The target is an ELM2 domain-containing protein from Alkaliphilus.

Target sequence: MMELQLAKNKLVADNYTCVVVSKGVVCYTSVEKGIKPLMLPLMQDKNIFSNMVLADKIIGKAAALLVIYSGITKVYADTMSSEAKKIFEKNNVHYEYQVEVPYILNRDKTSICPIEKLVEKIDSPDDAYNEIKEFLIK

Starting antibody Fv, numbered sequentially along each chain: VH: QVQLKESGPGLVAPSQSLSITCTVSGFSLTSANVHWVRQPPGKGLEWLGVIEILGDTYYNSALMSRVSISKDNSKSQVFLKMKSLQTDDTAMYYCARLVLANLKIARIMDYWGQGTSVTVSS VL: QAVVTQESALTTSPGETVTLTCRSSTGAVGDGNYANWVQEKPDHLFTGLIGGTTKRFPGVPARFSGSLIGDKAALTITGAQTEDEAIYFCALSTEHTSVFGGGTKLTVL

Modelled complex:
């Protein structure tokens, strides 16, 4: 509610890709692209985002599964995929977005994002985290 | 128990290259970032760079043409290399870990190695 | 290209409260950067005190606290002790990089 609006405002005003808010305070920001803003902190501490609020430029299925994995309870995205919405609805996560798209594309917009393809047939948050981690440490 | 230990050459001739190894224990290099910092005699600390969990590196812009950092996760080792050494590169060299334990993430070194002395002299 | 500025030296006495400050040349501390405080004692003994501007590391005495004062980060020692005589470095960190200040020599007489 108020925390989600703070996260959204900070994301837009300061051109971050990722903003996390807890207890009315911006506690994490990133300008990294893709899944790294969520994965790097989660790889260091699974509970680092527990019960917090996220604003992100783009939330696809992979990010949505990481939201569930991490215990984030409310999200905003500039762009959200249809699969991300389904995940949030199924898991009772509050979500808002500016634009819905069927797929998250790669940077060149020539094909589906590699991370989205990696998790295409994964429904478990724990499995998604492990697969994304394995992919990134290669 | 978290520990870091630097091992280096001690004495290096001008124009030569420096290699220092940081051996870590008590944590995984896939769960924490490692920073390199130096302290010239009688002066303050200078941040050299970081190697992150996934192997991405970031460097002090004043030094980035001469510094490289790499690691071997399986050996629990982080490597600092510097080229074209000069006498003003004489310093104590440290590796340090950052712990991300909570909301207001500590992004600076909570555990430090003992340091290794490097003297650049003919 | 940020420059981090600290007092070069401060003197206090046992039992007194002393505040060390840390300023960035590029703007206020706290919005996209975070202050960390490190204590250096003789023989190059470095101990992390404060991270994330306000978070005390485990095992650090409660007399050490971190805060924001105006545009600056601050380290406050409430009830200074003789063993607090040390050099205190501030580092301002962004997502990927860090810049150290020149350090403050604290003398406790």
């Amino acid at each position: 509610m108020m925390e989600l609006q703070l996260a959204k405002n900070k994301l837009v005003a300061d051109n971050y890709t990722c903003v996390v808010v807890s207890k009315g305070v911006v506690c994490y920001t990133s300008v990294e692209k893709g899944i790294k803003p969520l994965m790097l902190p989660l790889m260091q501490d699974k509970n680092i985002f527990s019960n917090m609020v996220l604003a992100d430029k783009i939330i696809g299925k992979a990010a949505a599964l990481l939201v569930i994995y991490s215990g984030i309870t409310k999200v905003y995205a500039d762009t959200m995929s249809s699969e991300a919405k389904k995940i949030f609805e199924k898991n009772n996560v509050h979500y808002e977005y500016q634009v819905e798209v069927p797929y998250i594309l790669n940077r060149d917009k020539t094909s589906i994002c590699p991370i989205e393809k990696l998790v295409e047939k994964i429904d478990s948050p724990d499995d998604a985290y492990n697969e994304i981690k394995e992919f990134l440490i290669k | 128990q978290v520990q870091l230990k630097e091992s280096g050459p001690g004495l290096v001739a001008p124009s030569q290259s420096l290699s220092i190894t940081c051996t870590v224990s008590g944590f995984s290099l896939t769960s924490a970032n490692v920073h390199w910092v130096r302290q010239p005699p009688g002066k303050g600390l200078e941040w050299l760079g970081v190697i992150e969990i996934l192997g991405d590196t970031y460097y002090n812009s004043a030094l980035m043409s001469r510094v490289s950092i790499s690691k071997d996760n399986s050996k629990s080792q982080v490597f600092l290399k510097m080229k074209s050494l000069q006498t003003d590169d004489t310093a104590m060299y440290y590796c340090a870990r950052l712990v991300l334990a909570n909301l207001k993430i500590a992004r600076i070194m909570d555990y430090w190695g003992q340091g290794t002395s490097v003297t650049v002299s003919s | 290209q940020a420059v981090v500025t600290q007092e070069s030296a401060l003197t206090t006495s046992p039992g007194e409260t002393v505040t060390l400050t840390c300023r960035s040349s590029t703007g206020a501390v706290g919005d996209g950067n975070y202050a960390n405080w490190v204590q250096e004692k003789p023989d190059h003994l470095f101990t992390g005190l404060i991270g994330g501007t306000t978070k005390r590391f485990p095992g650090v005495p409660a007399r050490f606290s971190g805060s924001l004062i105006g545009d600056k980060a601050a380290l406050t020692i409430t009830g200074a002790q003789t063993e607090d005589e040390a050099i205190y470095f501030c580092a301002l960190s962004t997502e990927h990089t860090s810049v150290f200040g020149g350090g403050t020599k604290l003398t406790v007489l």

All structures and binding outcomes here are computed by a model rather than measured.

## Design 1: A longer acid

Problem: What does light D31->E do in CDR-L1?

Solution: Predicted binding holds steady, so the starting design remains the baseline. Both acids form a salt bridge with target K10. Glutamate also avoids the like charge of target D14, without apparent benefit.

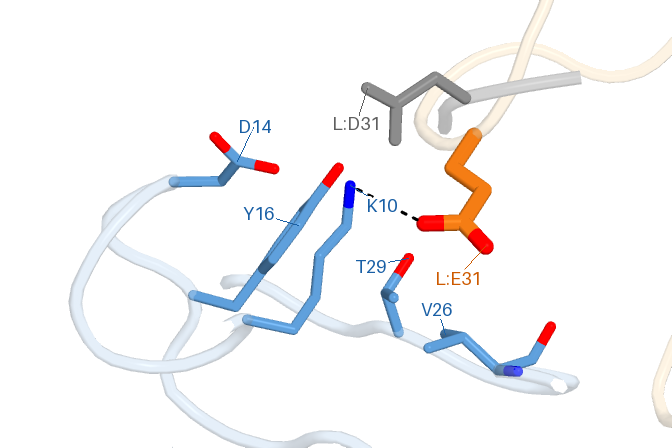
Light D31->E, with the old side chain gray, the new one orange, and target residues including K10 and D14 blue. The close-ups each come from a single predicted structure, whose polar contacts are dashed; the text goes by what most predictions agree on, which may be fewer bonds.

## Design 2: Neighboring rings

Problem: What about light D31->F with light G32->F?

Solution: The pair underperforms in silico and is dropped. It removes the salt bridge to target K10 and adds bulk where glycine grazed target Y16. The model cannot place this design reliably, so the cause is uncertain.

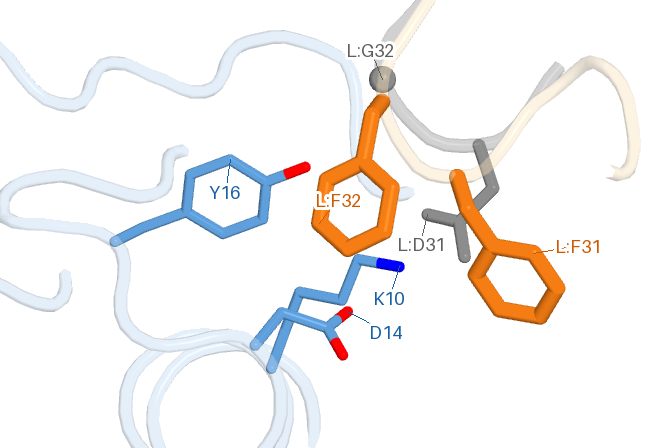
Light D31->F and G32->F with target K10, D14 and Y16.

## Design 3: Two heavy loops

Problem: How do heavy A32->H and L103->F fare together?

Solution: They are predicted to boost binding, and both enter the baseline. In CDR-H1, histidine rests against target Q44, where alanine had no lasting contact. In CDR-H3, leucine only brushed target C27 and M52, while phenylalanine lies against K23 and V25. Heavy L100 loses its packing with target Q44. Either swap could account for the gain.

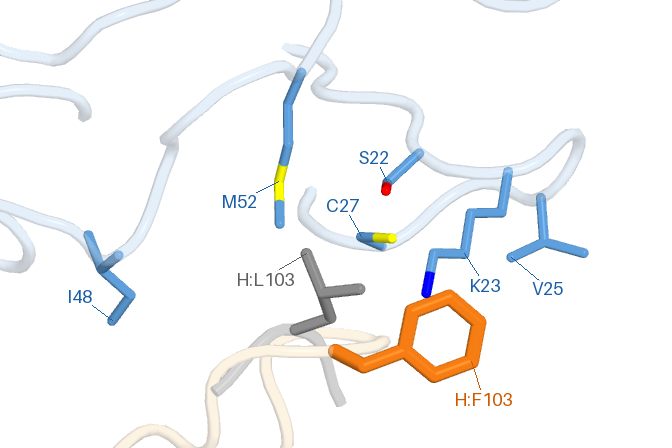
Heavy L103->F with target K23, V25, C27 and M52.

## Design 4: Two trims

Problem: Does heavy Y58->F with heavy V99->A matter?

Solution: The design ties in silico, and neither swap is kept. Position 58, in CDR-H2, loses its hydroxyl and a faint contact with target E32. In CDR-H3, alanine skims target Q44 as valine did.

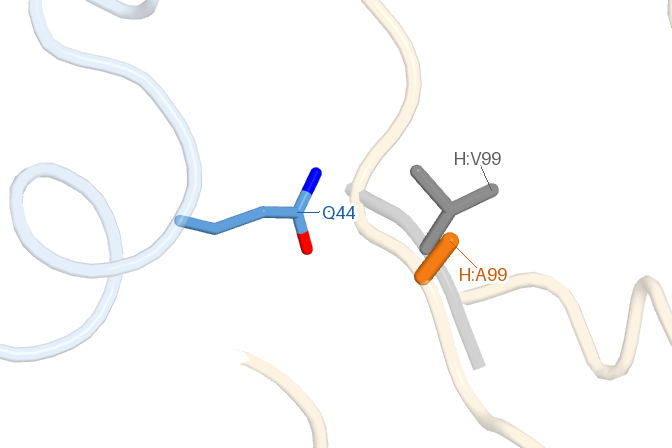
Heavy V99->A with target Q44.

## Design 5: Glutamine and leucine

Problem: What if heavy L100->Q accompanies the reversal heavy F103->L?

Solution: This is inferior by the score, so the baseline stands. Heavy L100 lay against target P41 and I48, and heavy F103 against target K23 and V25. Polar glutamine may suit a greasy patch poorly, but the new pose is uncertain and either swap could be responsible.

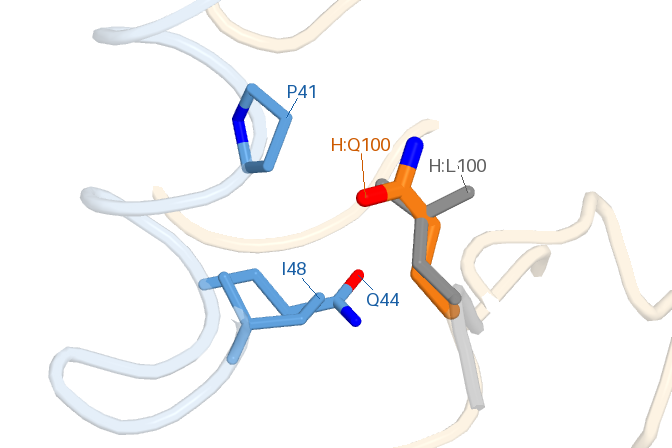
Heavy L100->Q with target P41, Q44 and I48.

## Design 6: The base of CDR-H3

Problem: What comes of heavy L98->W?

Solution: It makes no clear difference in silico and is set aside. Leucine only grazed target Q44, and tryptophan, despite its size, finds no stable partner on the target.

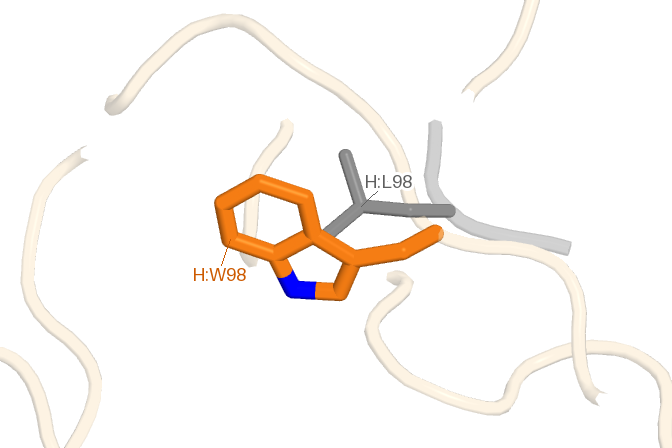
Heavy L98->W, with no target residue close enough to draw.

## Design 7: Lysine and tyrosine

Problem: How does heavy Y58->K with heavy I105->Y compare?

Solution: It draws level by the score, leaving the baseline unchanged. Lysine gives up a marginal contact with target E32. Heavy I105 had a backbone hydrogen bond to target C27 and nestled among C27, Y28, I48 and F49, whereas tyrosine meets V25 and C27. Heavy N102 and F103 now reach target Y28, and N102 hydrogen-bonds to the target T29 backbone, which may compensate.

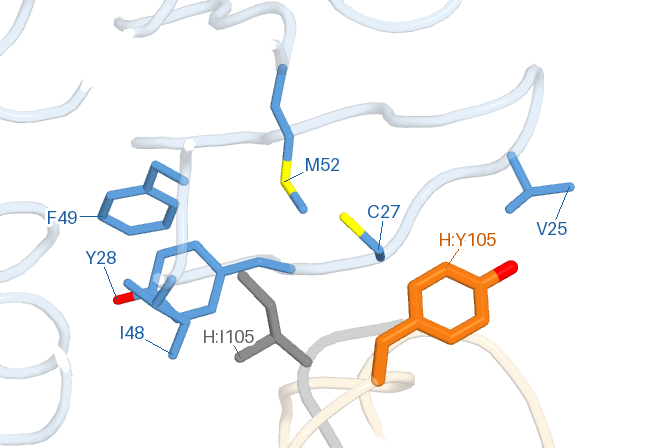
Heavy I105->Y with target V25, C27, Y28, I48 and F49.

## Design 8: One carbon fewer

Problem: And heavy I105->V alone?

Solution: Predicted binding is about the same, and isoleucine stays. Valine keeps target Y28 and I48 but loses F49 and C27, including the backbone bond. Meanwhile, heavy I53 picks up target L40. Position 105 appears to tolerate several shapes.

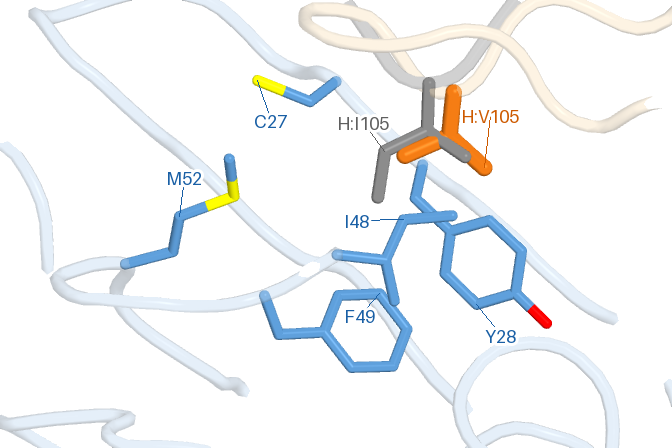
Heavy I105->V with target C27, Y28, I48 and F49.

## Design 9: From ring to branch

Problem: What happens with heavy F103->I?

Solution: It matches the baseline in silico and is not adopted. Isoleucine loses the ring's packing against target K23 and V25, so those contacts seem dispensable here.

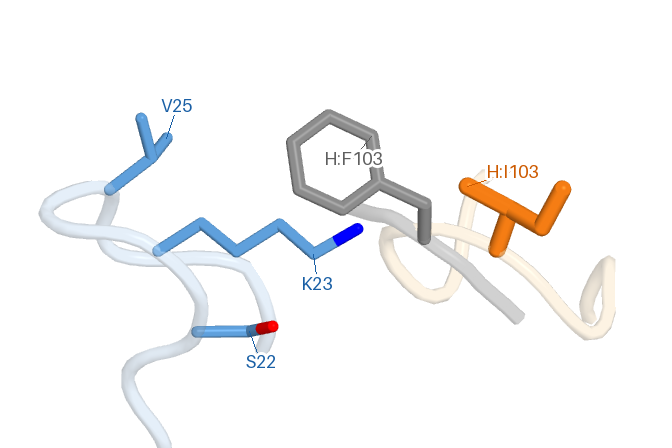
Heavy F103->I with target S22, K23 and V25.

## Design 10: Isoleucine in CDR-H2

Problem: How does heavy Y58->I fare?

Solution: It is predicted to diminish binding, so tyrosine stays. The faint contact with target E32 disappears, but it also did in the tied designs carrying phenylalanine or lysine here. The contacts do not explain the drop.

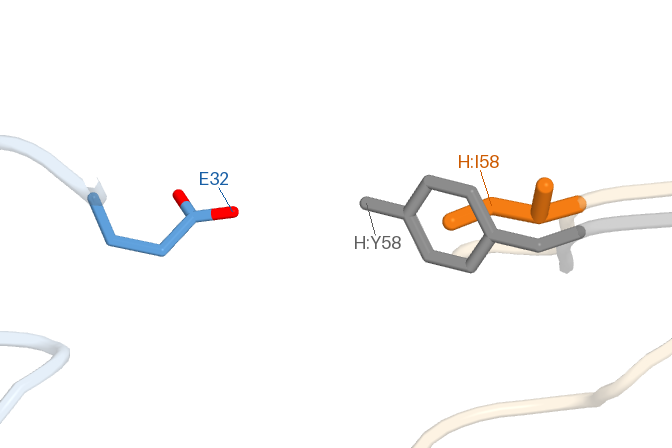
Heavy Y58->I with target E32.

## Design 11: A flexible side chain

Problem: What does heavy F103->M change?

Solution: The two are comparable by the score, and phenylalanine remains. Methionine keeps target K23 but lets go of V25, while heavy I53 gains target L40. A ring does not seem essential at this position.

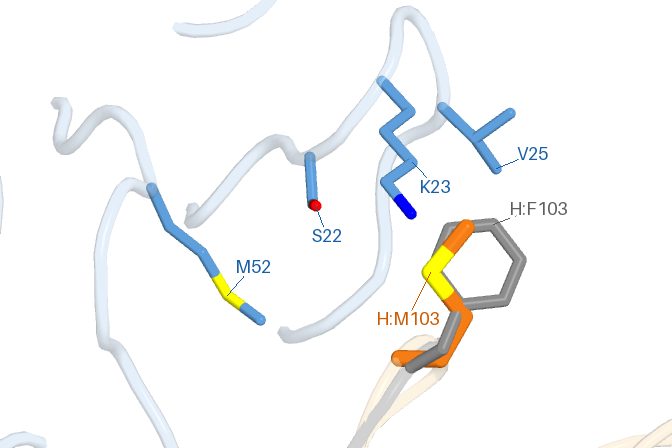
Heavy F103->M with target S22, K23, V25 and M52.

## Design 12: From amide to ring

Problem: What follows from heavy N33->F in CDR-H1?

Solution: It outperforms in silico and becomes the baseline. Asparagine had no stable target contact, and phenylalanine only brushes target L40, so the benefit may be indirect. Target K36 gains a salt bridge from heavy E52 and a hydrogen bond from heavy Y58, and heavy L100 settles against target Q44 again. These may outweigh the packing lost between heavy F103 and target K23, and between heavy I105 and target C27.

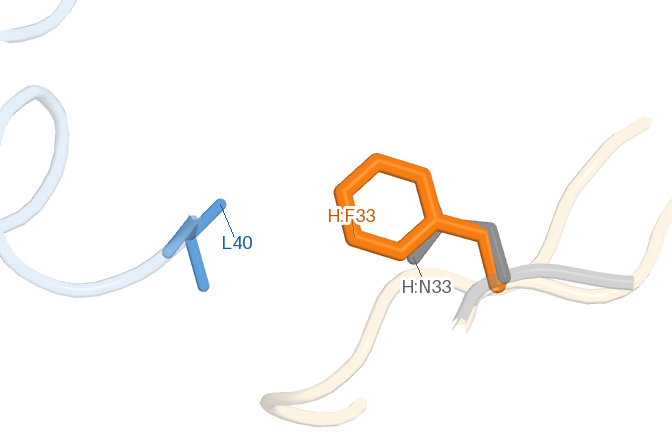
Heavy N33->F with target L40.

## Design 13: From acid to hydrocarbon

Problem: What is the effect of light D31->L?

Solution: The design underperforms in silico and is discarded. Aspartate paired with target K10 and touched V26, while uncharged leucine merely skims K10. The hydrogen bonds from heavy Y58 to target K36 and from heavy I105 to target C27 also vanish. Since glutamate was tolerated, negative charge probably matters here.

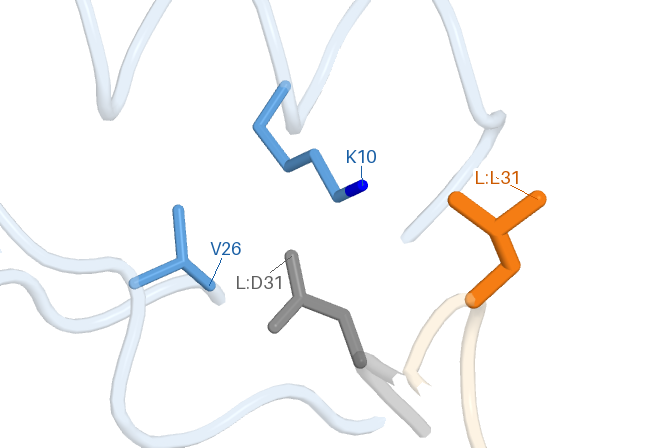
Light D31->L with target K10 and V26.

## Design 14: Tyrosine in CDR-H3

Problem: Where does heavy L100->Y lead?

Solution: It is predicted to boost binding by a wide margin and joins the baseline. Tyrosine preserves leucine's packing with target P41 and Q44 and its backbone hydrogen bond to Q44, then adds L40 and I48. The broad ring probably covers this mostly hydrophobic, helical surface more fully. Heavy F103 also gains contact with target S22, K23 and C27.

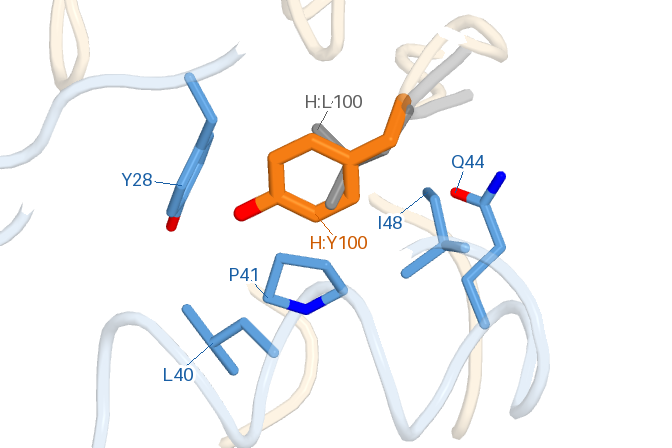
Heavy L100->Y with target Y28, L40, P41, Q44 and I48.

## Design 15: A positive charge

Problem: What about heavy I108->K?

Solution: It is inferior by the score and is left out. Neither residue steadily touches the target, so contacts offer no explanation. Lysine might disturb the shape of CDR-H3.

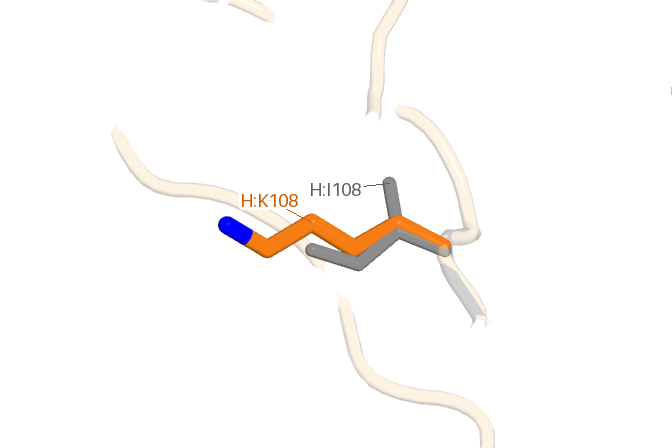
Heavy I108->K, with no target residue close enough to draw.

## Design 16: A swap in each chain

Problem: How do heavy V99->Y and light G32->D combine?

Solution: They are predicted to diminish binding, and neither is kept. Valine grazed target Q44, and glycine grazed target Y16 and T29. Tyrosine now presses against Q44 and aspartate against Y16. The closer packing does not explain the loss, and neither swap can be singled out.

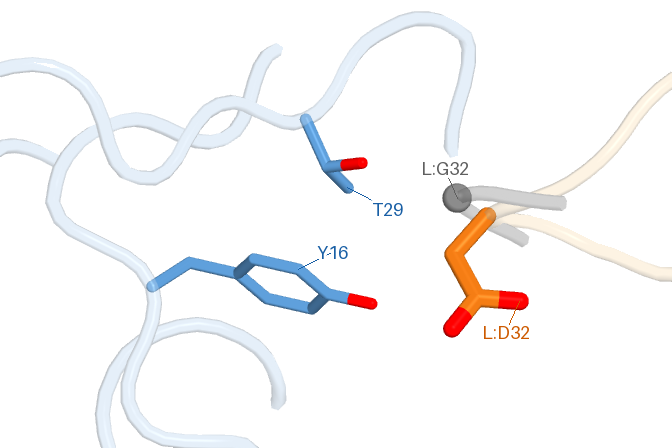
Light G32->D with target Y16 and T29.

## What this target wants

The best overall is design 14, far superior to the start by the score. It carries heavy A32->H, N33->F, L100->Y and L103->F.

Final sequence: VH: QVQLKESGPGLVAPSQSLSITCTVSGFSLTSHFVHWVRQPPGKGLEWLGVIEILGDTYYNSALMSRVSISKDNSKSQVFLKMKSLQTDDTAMYYCARLVYANFKIARIMDYWGQGTSVTVSS VL: QAVVTQESALTTSPGETVTLTCRSSTGAVGDGNYANWVQEKPDHLFTGLIGGTTKRFPGVPARFSGSLIGDKAALTITGAQTEDEAIYFCALSTEHTSVFGGGTKLTVL

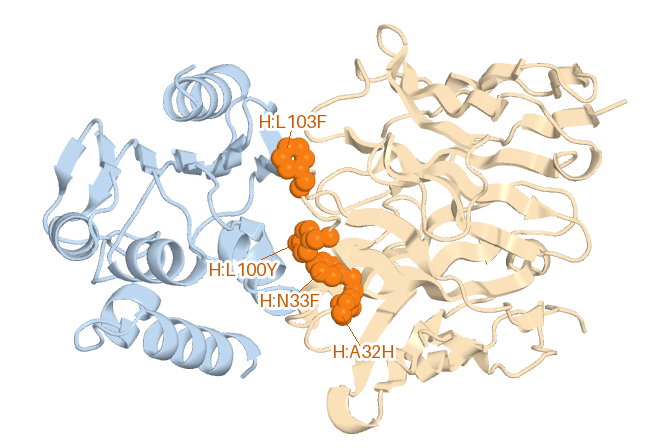
The final complex, with the target pale blue, the binder pale orange and the changed side chains as orange spheres.

The predictions favor hydrophobic coverage of the target's helical surface. Tyrosine at heavy 100, spanning target L40, P41, Q44 and I48, gives the clearest gain, while heavy I53 and L54 cover target L40 and M43. Phenylalanine at heavy 33 also helps, perhaps indirectly.

Along the target strand around V25 to Y28, heavy F103 and I105 supply nonpolar packing, and heavy K104 and I105 hydrogen-bond to the target backbone. Positions 103 and 105 accept other hydrophobic side chains, and heavy H32 and F103 are favored as a pair.

Around this core, the predictions favor an acid at light 31 facing target K10. In the final model, heavy E52, D56 and Y58 engage target K36, light E95 hydrogen-bonds to target S30 and V31, and light H96 and heavy Y58 bond to target E32.

The predictions disfavor hydrophobic replacements for light D31, isoleucine at heavy 58 and lysine at heavy 108. They also disfavor heavy Q100 with L103, and heavy Y99 with light D32, a pair which shows that extra contact alone need not improve predicted binding.